The binder covered a patch where a strand, a loop and a helix lie together on a bacterial RNA-binding S4 domain-containing protein, a surface of charged side chains mixed with hydrophobic ones. All structures here were modeled, and the effects on binding are estimates that no experiment has tested.

Target sequence: MSTAKPTAKATAAEKIEIRADPIELTQLLKFAGLFESGGEAKHAINNGAVTVNGAVETAARKKILHGDVISCAGQTLVVKSLSK

Starting sequence of the 93-residue minibinder: SYDEREALAAAREHVRSLSASERRRFIRALRSWVRREGGEEDFADIVRLSGFSEELRAEFAEMFRASRRRFYRSMRRFLRDLEREFADDFRPR

In silico complex, binder last:
């Protein structure tokens, strides 16, 4: 029910640039604009709608680092840390 | 430390230093936060992930805690100014 139907066309990976590490998965999804609230993001994560590096991730506070690949709702994000 | 005018001027200068893609993401995140009248933690995340200095982030936290209503009003104005200054970043390519 809350599982989105994947589109037949996977979108190209989008780089998401951040200037601070580490970032939690919910914070990243909100910053990327995929969800407006932490509750929505947490719900999607808990329901298995989000993968990190190809594996379903259910921990909302999973730390996300440079180079991690996040997939959700037919979108793929590649994290690019611009911090030193 | 900063007064409010200095903090907003410094914030605008920082936003100018970001890439166009970073500016678009910050402005979209700020717009969403303003619209839903978001909390202090969400605002702190937005400015931290966008590379604002610790000093400037601390000043914004102080302003928020001093008066949320005034802070939302200041951020609505700041957002409007950013959208106007960086309108070209949102043009289709």
């Amino acid at each position: 029910m809350s599982t989105a139907k994947p589109t037949a066309k996977a979108t190209a990976a989008e780089k998401i640039e951040i200037r601070a590490d580490p970032i939690e998965l919910t914070q990243l999804l909100k910053f990327a604009g995929l969800f407006e609230s932490g509750g929505e993001a947490k719900h999607a994560i808990n329901n298995g709608a989000v993968t990190v590096n190809g594996a379903v991730e259910t921990a909302a506070r999973k730390k996300i680092l440079h180079g991690d690949v996040i997939s959700c709702a037919g979108q793929t994000l590649v994290v690019k840390s611009l911090s030193k | 430390s900063y007064d409010e005018r200095e903090a907003l001027a410094a914030a605008r200068e920082h936003v100018r230093s970001l890439s166009a893609s970073e500016r678009r993401r910050f402005i979209r995140a700020l717009r969403s936060w303003v619209r839903r009248e978001g909390g202090e933690e969400d605002f702190a995340d937005i400015v931290r992930l966008s590379g604002f200095s610790e000093e400037l982030r601390a000043e914004f936290a102080e302003m928020f805690r001093a008066s949320r209503r005034r802070f939302y009003r200041s951020m609505r104005r700041f957002l409007r100014d950013l959208e106007r200054e960086f309108a070209d970043d949102f043009r289709p390519r």

In the starting model, the binder's second helix ran from the target's strand (E14 to I18) toward target F31 and E36. Its third helix met the target's loop (R19 to P22) and helical residues Q27, K30 and F31. Each round made substitutions in the baseline, the best binder so far.

In round 1, the binder edited by E22W was predicted to bind much less strongly. On the second helix, E22 had formed a salt bridge with target R19 and rested against target E17 and L82. The variant could not be placed reliably, perhaps because tryptophan is bulky and cannot supply that charge pairing.

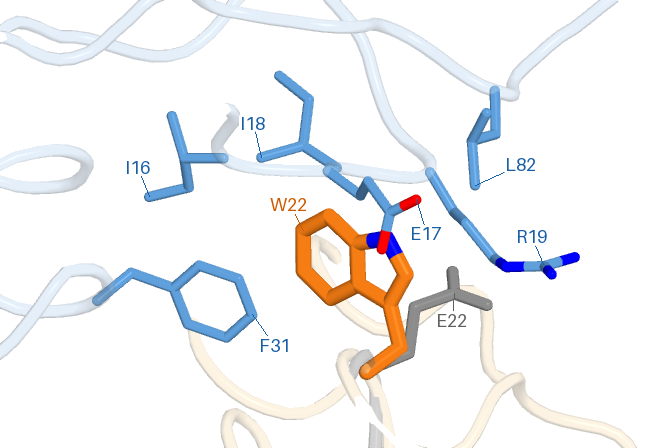
E22W overlaid on the earlier pose near target E17, R19 and L82, with the old side chain gray, the new one orange and target residues blue. Throughout, dashed lines are the polar contacts of just the one model drawn; a bond that most other predictions lack is treated as absent in the text.

Round 2 combined E22R, L49I and S50T, which in silico lowered affinity sharply and left the binding pose uncertain. Arginine would put a positive charge beside target R19. On the third helix, L49 had nestled against target I23 and F31, while S50 only grazed the target. Adjacent β-branched residues may strain that helix, but no substitution could be singled out.

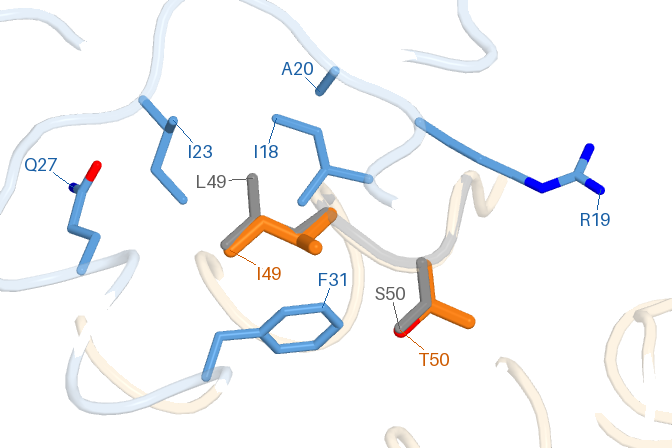
L49I and S50T overlaid on the earlier pose near target R19, I23 and F31.

The S19T, I46K and R48H variant of round 3 had a far looser predicted grip, with no dependable pose. Binder S19 and I46 had been marginal contacts, whereas R48 lay against target A20 and hydrogen-bonded to the backbone of target P22. Histidine may fall short of that bond, and lysine would bring charge near target F31.

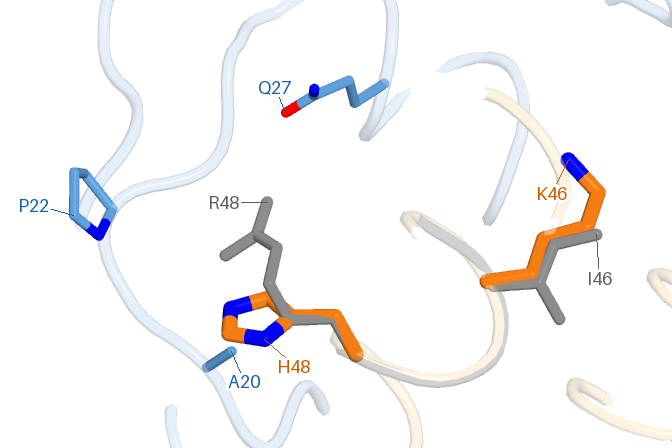
R48H and I46K overlaid on the earlier pose near target A20, P22 and Q27.

With R25M in round 4, the binder was expected to bind less strongly. Methionine kept this second-helix position's contacts with target I16 and F31, and binder A29 now touched F31 too. However, the salt bridge to target E14 and the hydrogen bond to the target A32 backbone disappeared, suggesting that hydrophobic contact could not replace arginine's polar tip.

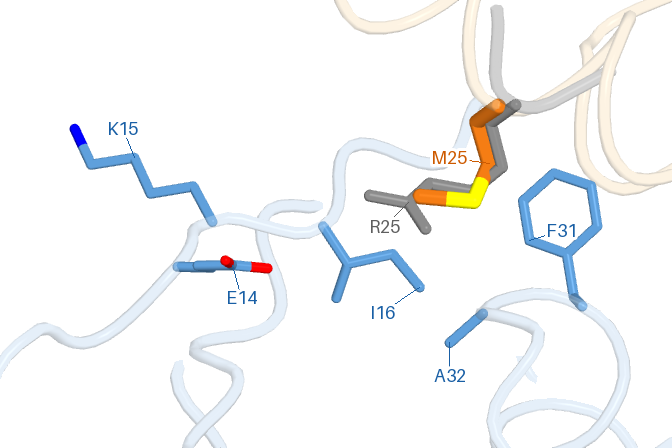
R25M with target E14, I16, F31 and A32.

Round 5 tried S32L, which lowered the computed affinity. Leucine, farther along the second helix, leaned on target E36, which serine had only brushed. The salt bridge to that glutamate passed from binder R35 to binder R36, and binder E22 moved away from the like charge of target E17. These changes did not clearly explain the loss.

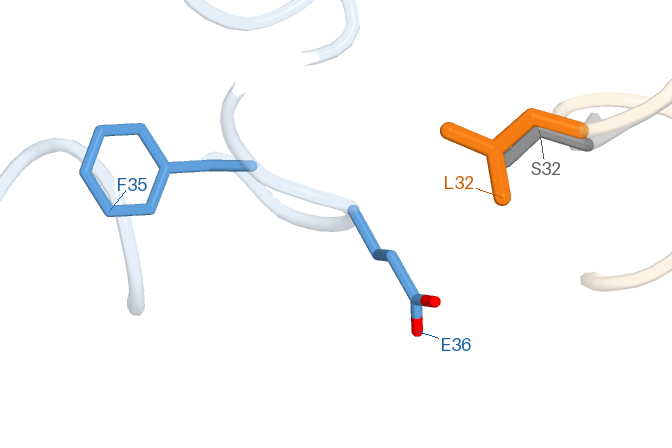
S32L with target F35 and E36.

In round 6, L18M, R25K and S50D together loosened the modeled grip greatly, and no trustworthy pose emerged. Binder L18, in a loop, had rested on target R19. Lysine shortened the side chain reaching target E14, and aspartate added charge near target F31. Any of these could have contributed.

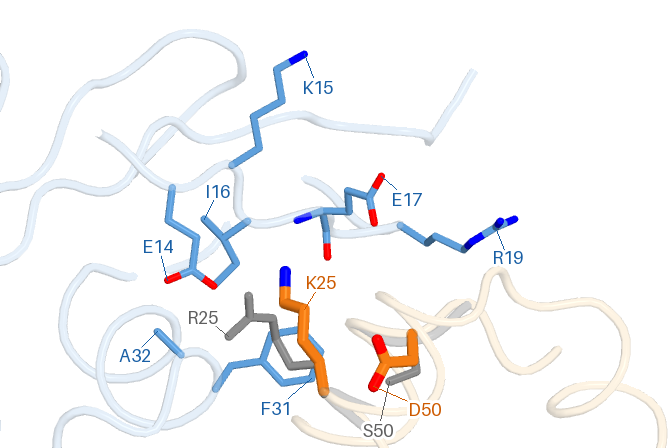
R25K and S50D overlaid on the earlier pose near target E14, R19 and F31.

Given S32Y, R48F and L49V in round 7, the binder was predicted to bind far more weakly, and its placement was unclear. Phenylalanine cannot make arginine's hydrogen bond to target P22, valine offers less to target I23 and F31, and tyrosine adds bulk near target E36. Their effects could not be separated.

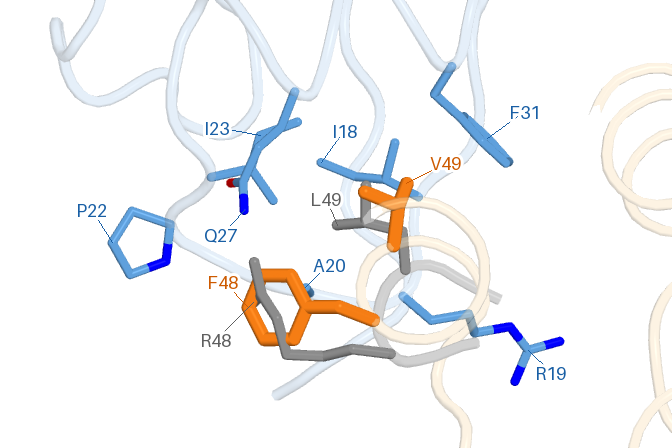
L49V and R48F with target A20, P22, I23 and F31.

Round 8's E22P cut the estimated affinity steeply and gave no reliable complex. Like tryptophan, proline removed the charge that had paired with target R19. Lacking a backbone amide hydrogen, it may also have disturbed the second helix.

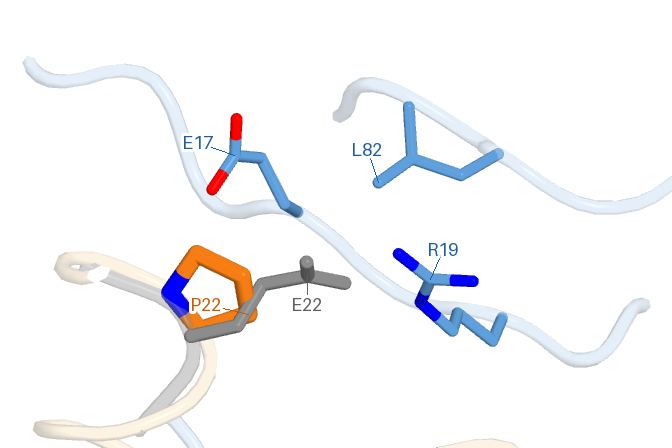
E22P overlaid on the earlier pose near target E17, R19 and L82.

For R25G, A29H and R48A in round 9, the predicted grip was much looser and the pose unresolved. Binder A29 had made no steady contact, but the arginines had both hydrogen-bonded to the target's backbone, at A32 and P22. Removing them together plausibly cost more than histidine could return.

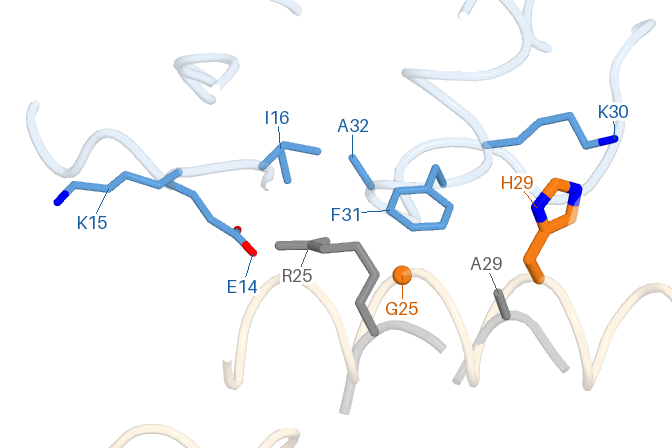
R25G and A29H with target E14, F31 and A32.

Edited by L49P in round 10, the binder was expected to hold the target less strongly. Proline retained the backbone hydrogen bond to target R19 and the contacts with target I23 and F31, while binder D45 gained contact with target K30. The contacts therefore did not account for the decline, although helix strain might.

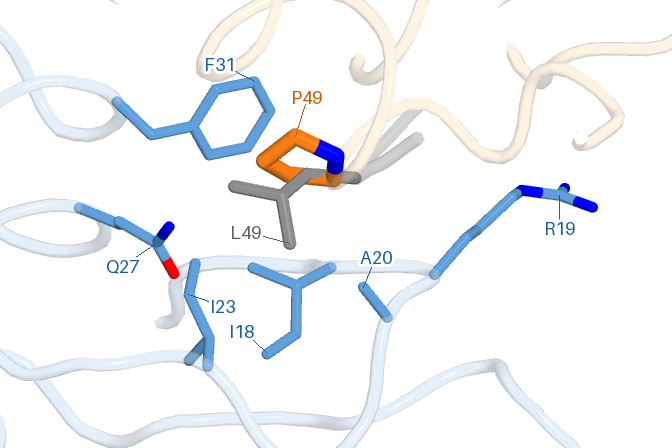
L49P with target R19, I23 and F31.

Round 11 introduced A29N, which raised affinity in silico. Alanine had made no lasting contact from the second helix, whereas asparagine hydrogen-bonded to the backbone of target F31. Its short amide side chain probably suited a backbone group just beyond alanine's reach. A29N was carried into the baseline.

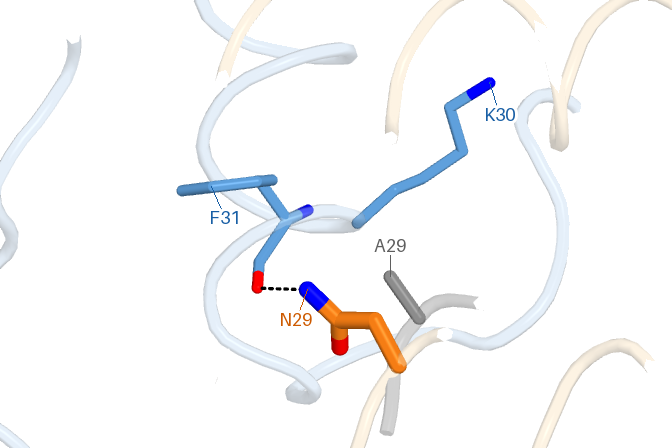
A29N with target K30 and F31.

The L49D variant of round 12 had a far looser computed grip than this new baseline, and no convincing pose. Leucine had sat against target I23 and F31. A carboxylate there would likely give up favorable contact with water while gaining little from these hydrophobic neighbors.

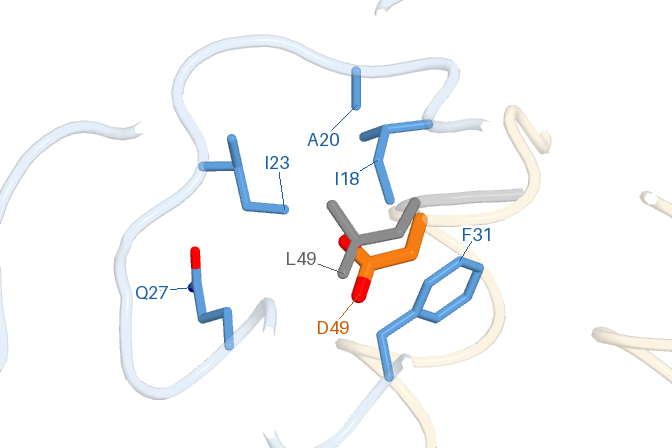
L49D overlaid on the earlier pose near target I18, I23 and F31.

With S19P, E22Q and A66R in round 13, predicted binding was much weaker. Glutamine hydrogen-bonded to target E17 and R19 but lost the salt bridge and the contact with target L82. Neither binder P19 nor R66 touched the target steadily. The missing charge was a likely cause, though the other substitutions could have acted through the fold.

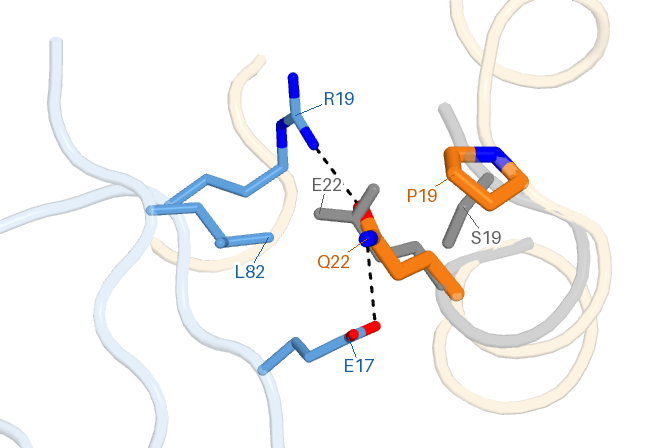
E22Q and S19P with target E17, R19 and L82.

In round 14, E22Y, R25N and S50Y reduced the modeled affinity drastically, leaving the pose in doubt. The substitutions removed the charges that had paired with target R19 and E14, and put a large ring where serine had skimmed target F31. The lost salt bridges offered a plausible but unisolated explanation.

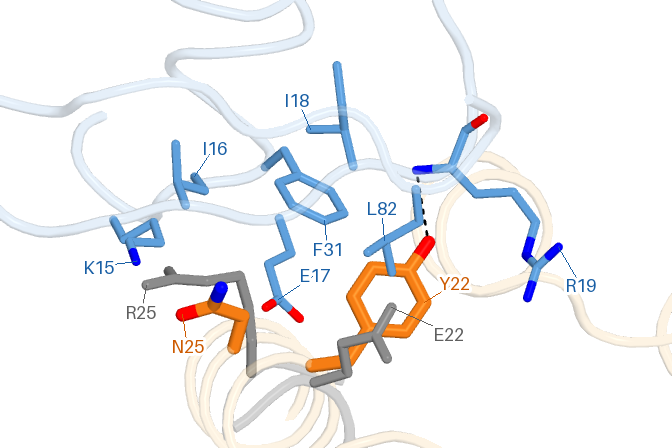
E22Y and R25N with target E17, R19 and F31.

The I46M, E59S and E83R variant of round 15 had a tighter predicted grip. Methionine on the third helix only grazed target F31, as isoleucine had, and binder positions 59 and 83, on the fourth and fifth helices, made no steady contact before or after. Binder L49 even lost touch with target I23. The contacts did not explain the gain, and no single substitution could be credited. All three entered the baseline.

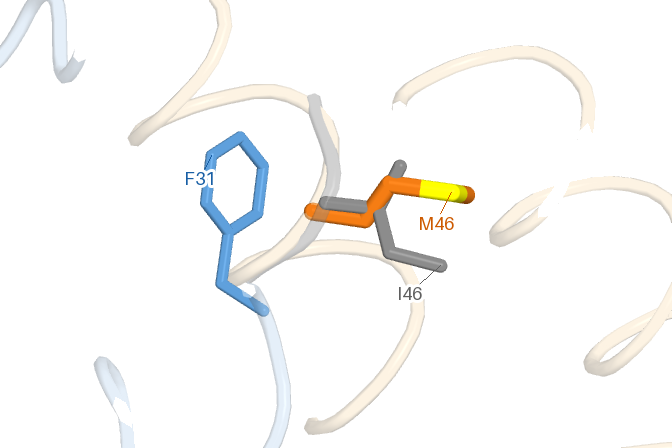
I46M with target F31.

Carrying R25K alone in round 16, the binder was predicted to bind less strongly. Lysine preserved the salt bridge to target E14, the contact with target F31 and the hydrogen bond to target A32. With no contact lost, the reason was unclear; arginine's broader guanidinium group may hold these partners with better geometry.

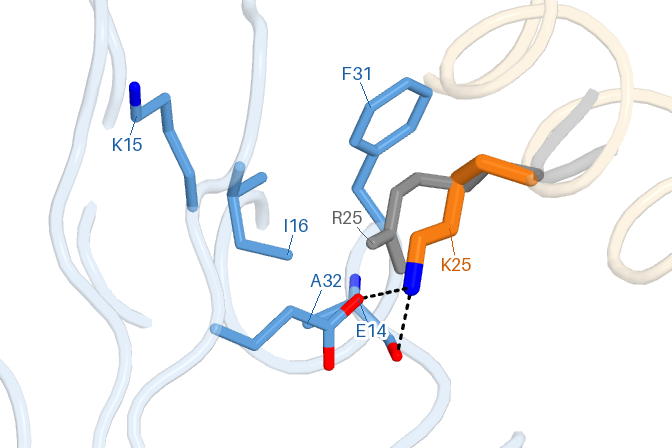
R25K with target E14, F31 and A32.

Round 17's E22D lowered the computed affinity severely, and the variant could not be positioned with any certainty. Aspartate kept the negative charge but was a methylene shorter. Pairing with target R19 beside the like-charged target E17 therefore seemed to require glutamate's reach as well as its charge.

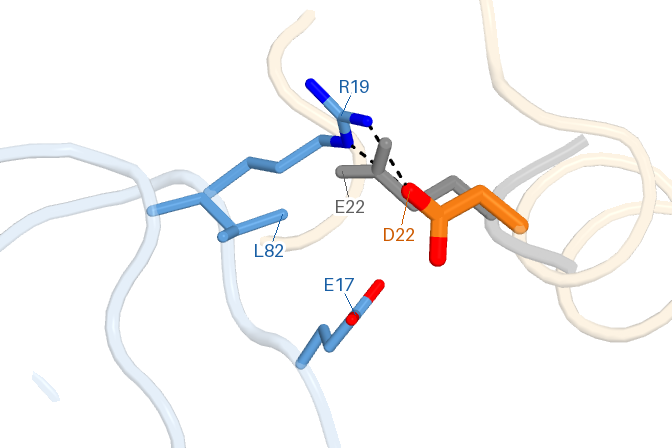
E22D with target E17, R19 and L82.

In round 18, L18W, D45Q and L49R made the expected grip far looser, with no credible pose. Glutamine gave up the charge that binder D45 had paired with target K30, and tryptophan added bulk beside target R19. Arginine brought charge where leucine had fitted against target I18, Q27 and F31. Each was a possible cause.

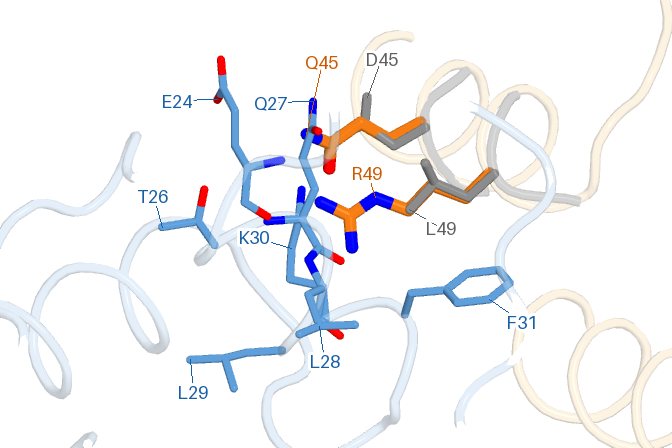
L49R and D45Q overlaid on the earlier pose near target Q27, K30 and F31.

The best design overall was the baseline from round 15, carrying A29N, I46M, E59S and E83R. It was predicted to bind far better than the starting design, through a confidently modeled interface.

Final sequence: SYDEREALAAAREHVRSLSASERRRFIRNLRSWVRREGGEEDFADMVRLSGFSEELRASFAEMFRASRRRFYRSMRRFLRDLRREFADDFRPR

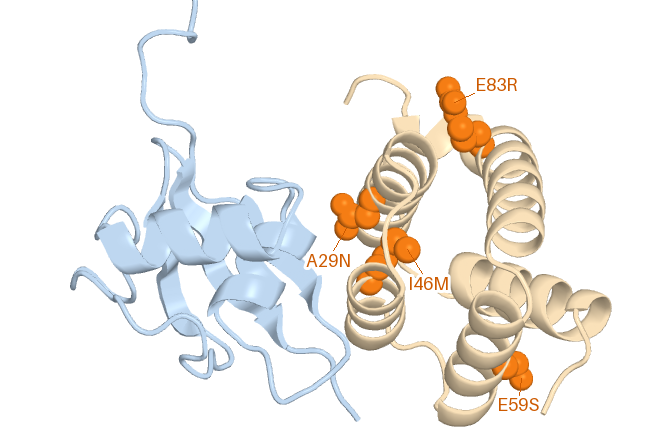
The final complex, with the target pale blue, the binder pale orange and side chains that differ from the start as orange spheres.

For this target, the predictions favor a second helix with glutamate at binder position 22 to pair with target R19, arginine at 25 to reach target E14 and the A32 backbone, and asparagine at 29 to bond with the target F31 backbone. On the third helix, they favor leucine at 49 against target I18 and F31. Binder D42 and D45 paired with target K30, and binder R48 bonded to target P22 and Q27, though none was changed alone. M46, S59 and R83 were favored only as a set.

The models argue against proline at binder positions 22 or 49, a carboxylate at 49, and leucine at 32. They also discourage conservative swaps in the salt bridges to target R19 and E14, where keeping the charge while changing the side chain still weakened predicted binding.